# Shaping a nanobody against a bacterial SgcJ/EcaC family oxidoreductase

A lone arginine stands out among the glutamates and aspartate of one surface patch on this bacterial SgcJ/EcaC family oxidoreductase. It lies in a loop just beyond a helical stretch bearing leucines and a serine, and a nearby strand alternates acidic side chains with valines. The binder facing this patch is a nanobody. Every structure here is predicted, and every binding outcome is computed from those structures rather than measured.

Target sequence: MAVEKLYDDAWNQGDAGMLSSFFTPDAVIINPHGEVVEGRDEFKDLMGSLFLSRFKGSIHESKILRIHFLQGGVAVVDGEATVTEMSEQGDRSVTVVRFTDVMVKDSGRWLISDTRAYVFAPNQQS

Starting nanobody: QVQLQESGGGLVQAGGSLRLSCAASGSDGDIPMMGWYRQAPGKQRELVAHSPDEGRIFYADSVKGRFTISRDNAKNTVYLQMNSLKPEDTAVYYCNALVQRENRILKFYWGQGTQVTVSS

Numbering runs sequentially along each chain and follows no antibody scheme. All edits are in the binder. Each variant is built on and compared with the parent, meaning the best design up to that point.

## CDR3 and the target strand

At the outset, binder Arg104 and Leu106 in CDR3 form backbone hydrogen bonds with target Val36, while binder Leu98 and Phe108 rest against the target helix. CDR2 lies near target Ser53 and Arg54.

The variant R104P/I105L has far weaker predicted binding, and the starting design remains the parent. In that design, binder Arg104 also hydrogen-bonds to the backbone of target His33 and lies against Gly34, while binder Ile105 covers target Val36 and Glu38. The variant yields no reliable pose. Proline has no backbone NH and restricts the chain's shape, so it may disrupt the strand pairing, although its effect cannot be separated from that of I105L.

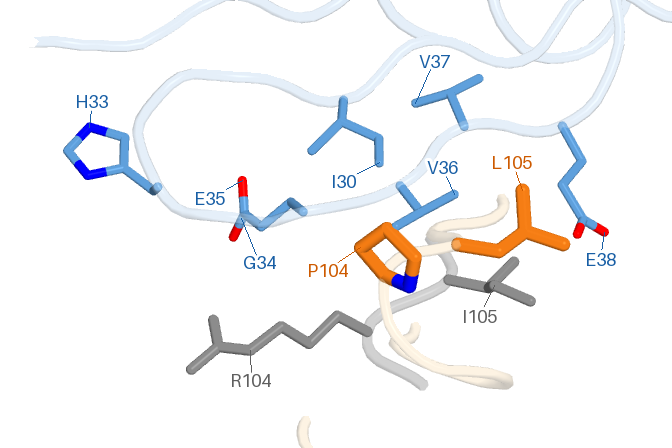
R104P/I105L is laid onto the parent's pose beside target His33 to Glu38, with old side chains gray, new ones orange and target residues blue. The close-ups each come from a single predicted structure, whose polar contacts are dashed; the text goes by what most predictions agree on, which may be fewer bonds.

## CDR2 and the arginine loop

With P52L, predicted binding is stronger, and this variant becomes the parent. Binder Pro52 has no consistent contact with the target, whereas leucine just reaches target Arg54. Binder Arg56 also gains a salt bridge to target Glu85 and settles against Arg54, despite their like charges. Leucine's own contact is slight, so part of the benefit may come from freeing CDR2 of proline's constraint.

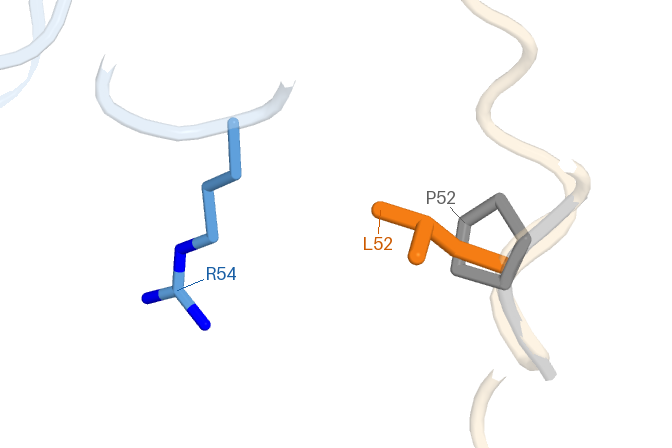
P52L is shown with target Arg54.

## The acidic face of strand and helix

G55T/F58I/I105R/F108L strengthens predicted binding, and all four edits are carried forward. Binder Arg105 keeps isoleucine's packing on target Val36 and Glu38 and adds a salt bridge to Glu38. Arginine suits such a spot because its long stem can lie on the surface while its tip pairs with a carboxylate.

The other edits add no contacts of their own. Binder position 55 stays clear of the target, and Ile58 only grazes target Ser53, Arg54 and Glu88, where phenylalanine packs firmly. Binder Leu108 keeps target Asp45 but gives up Glu42, Leu46 and Ser49. Meanwhile, binder Tyr37 and Asn96 replace His50 as hydrogen-bond partners of target Ser49, and Tyr37 meets target Leu52. No single edit can be credited with the gain.

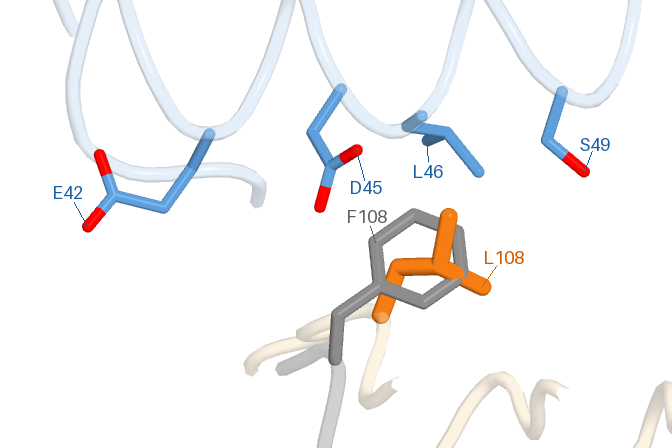
F108L is shown with target Glu42, Asp45, Leu46 and Ser49.

Predicted binding is stronger for P32Y/Q100L, which becomes the new parent. Both edits converge on target Glu35. In CDR1, binder Tyr32 packs against it and forms a hydrogen bond, where proline makes no lasting contact. Binder Leu100 turns glutamine's glancing touch into packing, and Arg104 gains a salt bridge to the same glutamate. Enclosing Glu35 plausibly outweighs the loss of contact between binder Arg105 and target Val36.

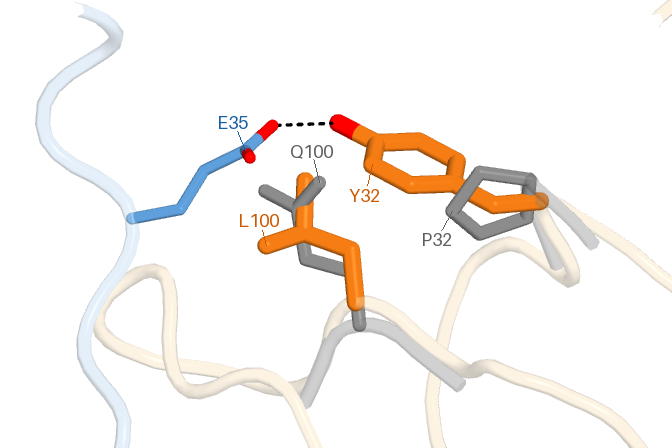
P32Y/Q100L is shown with target Glu35.

## Nonpolar contacts along the helix and loop

L52G weakens predicted binding, so the parent keeps its leucine. Binder Leu52 by now packs against target Arg54, and glycine leaves that contact empty. Simply being rid of proline is therefore unlikely to be the whole story here. The leucine side chain appears to contribute, perhaps by covering the nonpolar stem of the arginine.

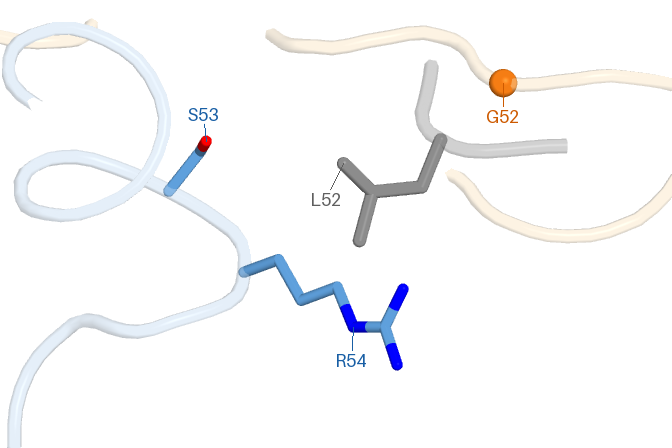
L52G is shown with target Ser53 and Arg54.

For L98I/L108F, predicted binding is much weaker, and no dependable pose emerges. In the parent, binder Leu98 meets target Leu46 and binder Leu108 meets target Asp45. The starting design accommodates Phe108, which casts some suspicion on Ile98, whose branch next to the backbone changes its shape. However, the surroundings have changed since then, and either edit could be responsible.

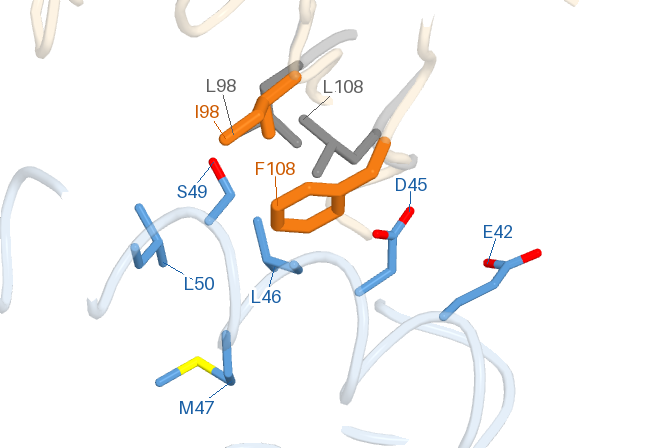
L98I/L108F is laid onto the parent's pose near target Glu42, Asp45, Leu46, Ser49 and Leu50.

L52F/L98V also lowers predicted binding sharply. Binder Phe52 only brushes target Arg54, and binder Ile58 loses its packing on target Ser53. Val98 still reaches target Leu46, so these modest contact changes do not fully explain so large a drop. Both variants that put a beta-branched residue at binder position 98 fare badly, but each carries another edit.

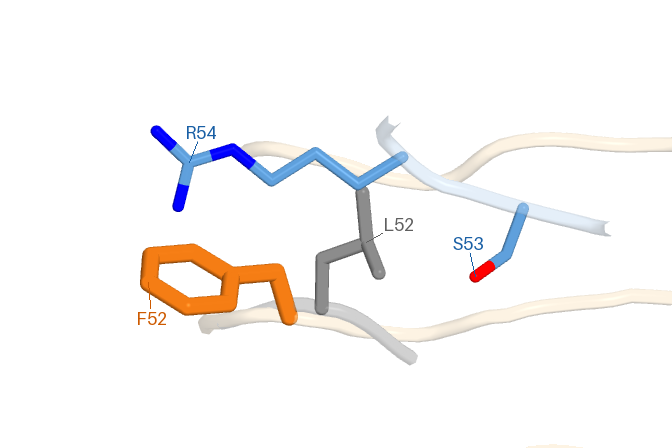
L52F is shown with target Ser53 and Arg54.

The pair Y32N/L52W gives weaker predicted binding. Binder Asn32, much shorter than tyrosine, loses the hydrogen bond to target Glu35 and scarcely reaches it. Binder Trp52 packs on target Leu50 instead of Arg54, and Ile58 again leaves target Ser53. New contacts from binder Arg105 to target Val36 and binder Leu106 to target Val37 evidently do not compensate.

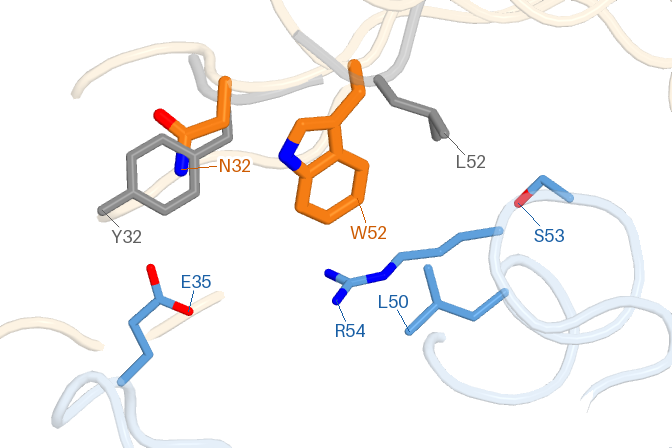
Y32N/L52W is shown with target Glu35, Leu50, Ser53 and Arg54.

## Charged side chains in CDR3

With L52Y/R105K, predicted binding is weaker. Binder Tyr52 finds no stable target contact. Lys105 preserves the packing and salt bridge at target Glu38, but lacks the bridge to Glu42 that arginine makes in this parent. Arginine's broad guanidinium group may span neighboring carboxylates more easily than lysine's compact tip. The edits are not separated, but none of the aromatic residues tried at binder position 52 reproduces leucine's packing on target Arg54.

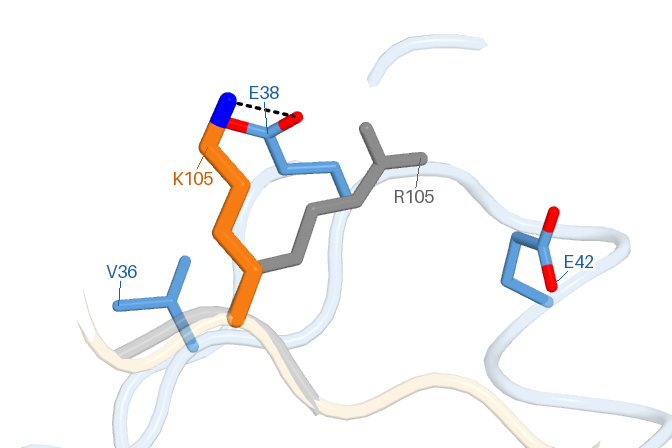
R105K is shown with target Val36, Glu38 and Glu42.

I58V/N96G/R105V/K107E leaves predicted binding far weaker, with no trustworthy pose. In the parent, binder Ile58 rests on target Ser53, Asn96 hydrogen-bonds to target Ser49, and Arg105 and Lys107 pair with the acidic patch at target Glu38 and Glu42. The variant removes both positive charges and puts a negative one where Lys107 meets Glu42. Repulsion is a reasonable inference, though the loss of the asparagine may matter too.

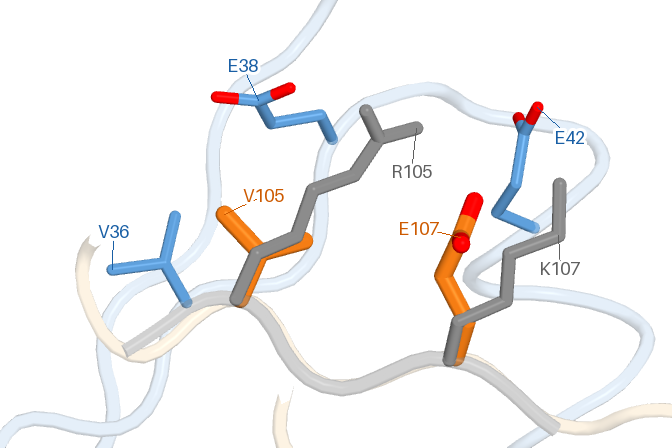
R105V/K107E is shown with target Val36, Glu38 and Glu42.

Predicted binding is much weaker with Y32K/Y59G/R104F/L108F, and the pose shifts. Binder Phe104 keeps the backbone bond to target Val36 but loses arginine's hydrogen bonds to His33 and Gly34 and its salt bridge to Glu35. Binder Gly59 gives up a faint touch on target Glu88, while framework residues Tyr37 and Leu47 lose contacts around target Ser49, Leu52 and Ser53.

There are local gains: binder Lys32 forms a salt bridge with target Glu35, and Phe108 spreads over target Glu42, Asp45 and Leu46. Attractive individual contacts can thus accompany a poorer overall fit.

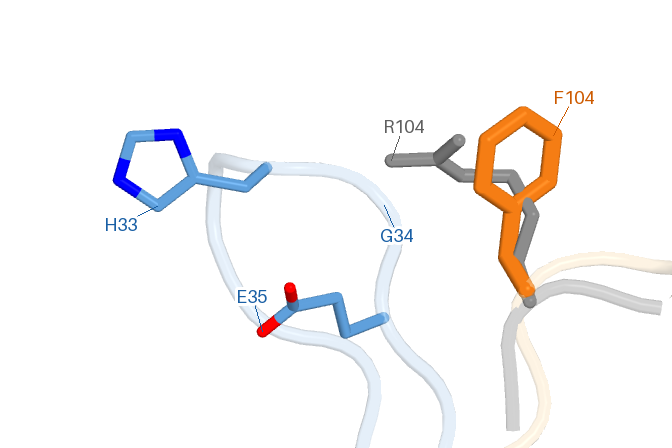
R104F is shown with target His33, Gly34 and Glu35.

The single edit R104A weakens predicted binding. Binder Ala104 retains the backbone bond to target Val36, but the hydrogen bonds to His33 and Gly34, the local packing and the Glu35 salt bridge all disappear. Since nothing else is edited, the comparison indicates that the arginine side chain contributes beyond the strand pairing. It also fits the poor results of the variants carrying proline or phenylalanine here.

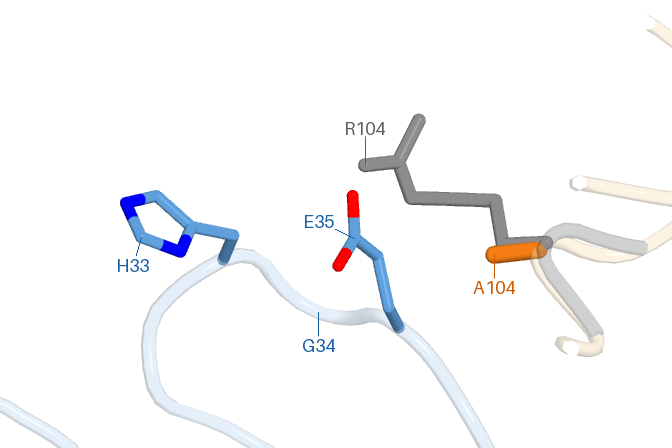
R104A is shown with target His33, Gly34 and Glu35.

## Around target Glu35 and the flanks of the site

For Y32H/N96L/L100R/R105K, the prediction is far weaker binding. Binder Arg100 forms a salt bridge with target Glu35, but Arg104 loses its own, and His32 makes no persistent contact. Binder Leu96 cannot supply asparagine's side-chain hydrogen bond to target Ser49, Lys105 again misses target Glu42, and binder Leu52 leaves target Arg54. The added charge seems only to swap Glu35's partner while contacts are lost elsewhere.

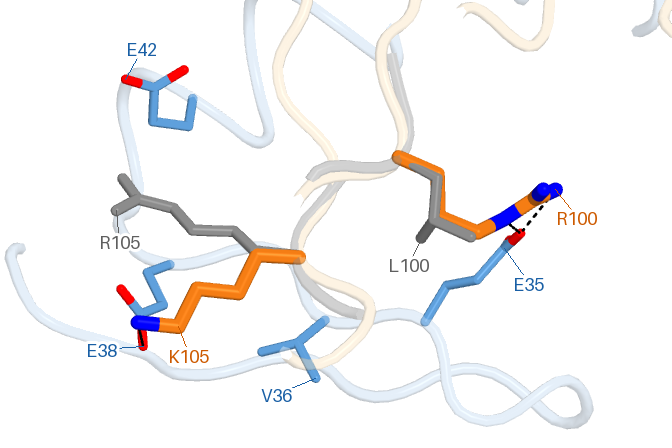
L100R/R105K is shown with target Glu35, Val36, Glu38 and Glu42.

Y32L/L106I makes predicted binding stronger, and both edits pass into the new parent. Binder Ile106 keeps the backbone bond to target Val36 and the packing on Glu35, and adds packing on Val37. Binder Leu32 makes only light contact with target Glu35, and both tyrosine's hydrogen bond and the Arg104 salt bridge are gone, so neither is indispensable.

Isoleucine favors strand conformations and may steady the pairing. The contacts alone do not explain the gain, since Leu106 also reaches target Val37 in several variants with weaker predicted binding.

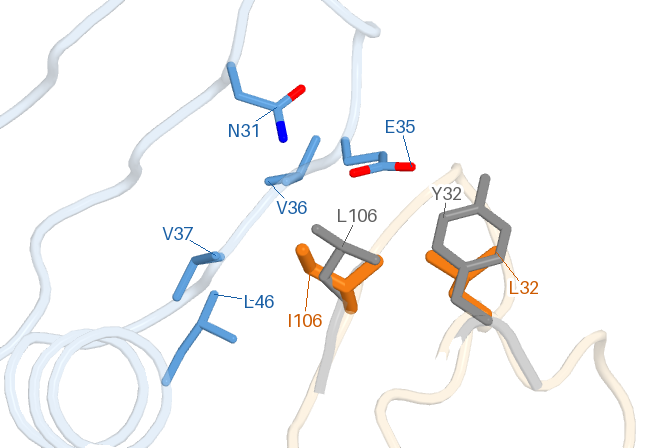
Y32L/L106I is shown with target Asn31, Glu35, Val36, Val37 and Leu46.

H50V/I57Y/I58T/L108G greatly weakens predicted binding and gives no convincing pose. The parent's His50 packs on target Ser53, its Ile57 and Ile58 lightly touch the loops at target Glu88, Ser53 and Arg54, and its Leu108 rests on target Asp45. Disturbing CDR2 while removing a CDR3 side chain may loosen two regions at once, but no individual cause can be identified.

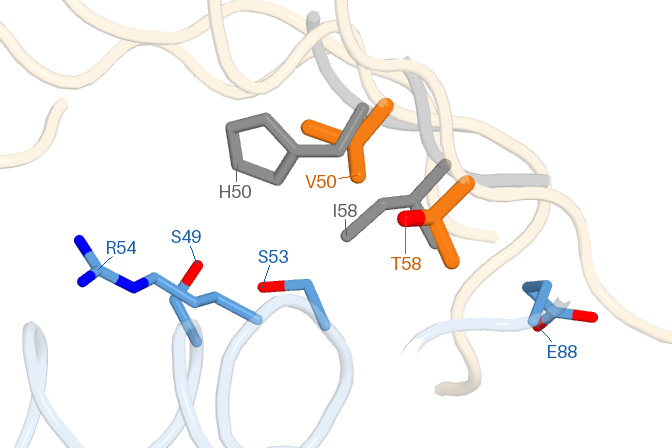
H50V/I58T is laid onto the parent's pose near target Ser49, Ser53, Arg54 and Glu88.

With L32I/R105E, predicted binding is far weaker, and the complex cannot be placed with confidence. Binder Leu32 has only a marginal contact to lose, whereas Arg105 packs on target Val36 and forms a salt bridge with Glu38. A glutamate there would face another carboxylate. Charge repulsion is the likelier explanation, although L32I is not tested alone.

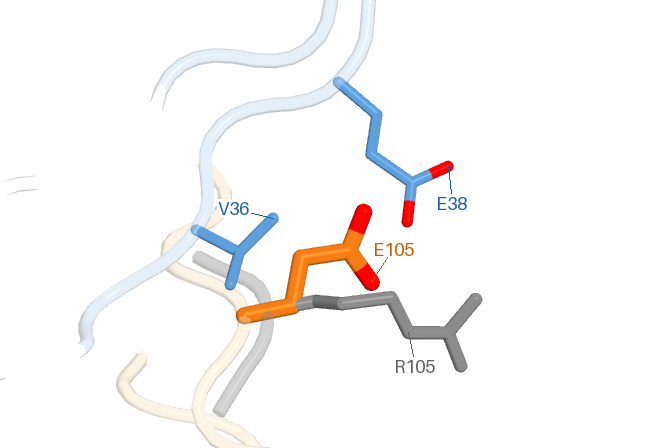
R105E is laid onto the parent's pose beside target Val36 and Glu38.

## The assembled interface

The best design overall is the Y32L/L106I variant, which differs from the start by P32L/P52L/G55T/F58I/Q100L/I105R/L106I/F108L. Its predicted binding is far stronger than that of the starting nanobody, and its interface is modelled with confidence.

Final nanobody: QVQLQESGGGLVQAGGSLRLSCAASGSDGDILMMGWYRQAPGKQRELVAHSLDETRIIYADSVKGRFTISRDNAKNTVYLQMNSLKPEDTAVYYCNALVLRENRRIKLYWGQGTQVTVSS

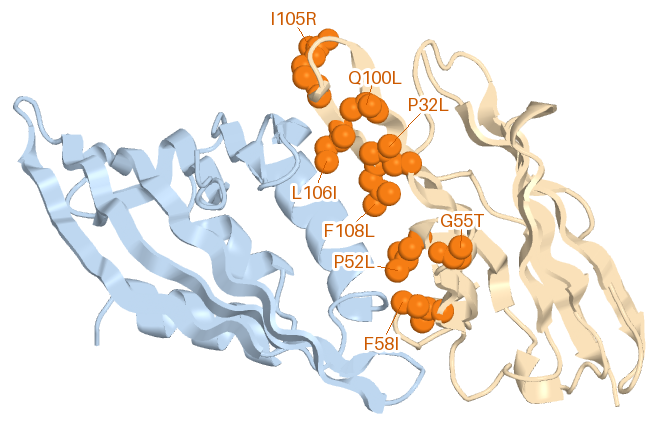
The final complex shows the target in pale blue and the binder in pale orange, with side chains that differ from the start as orange spheres.

## What this target wants from a binder

The predictions favor a CDR3 that pairs with the target strand at Val36 and presents positive charge to the acidic surface. Binder Arg104 reaches the backbone of target His33 and Gly34, Arg105 pairs with Glu38, and Lys107 pairs with Glu42. Between them, nonpolar Ile106 covers target Glu35 and Val37.

Along the helix, the favored design sets binder Leu98 against target Leu46, Met33 against target Leu50, and Tyr37 and Leu47 against target Leu52. Hydrogen bonds run from binder Tyr37 and Asn96 to target Ser49, and from Trp110 to target Asp45, where Leu108 also packs. In CDR2, His50 rests on target Ser53, and leucine is the best residue tried at binder position 52, beside target Arg54.

Single edits argue against proline or glycine at binder position 52 and alanine at 104. Combined edits suggest, less firmly, avoiding aromatics at 52, beta branching at 98, loss of the polar side chain at 96, proline or phenylalanine at 104, and acidic residues at 105 or 107. Around target Glu35, the predictions favor keeping the strand pairing and its packing, and show no benefit from the variants that add further positive charge.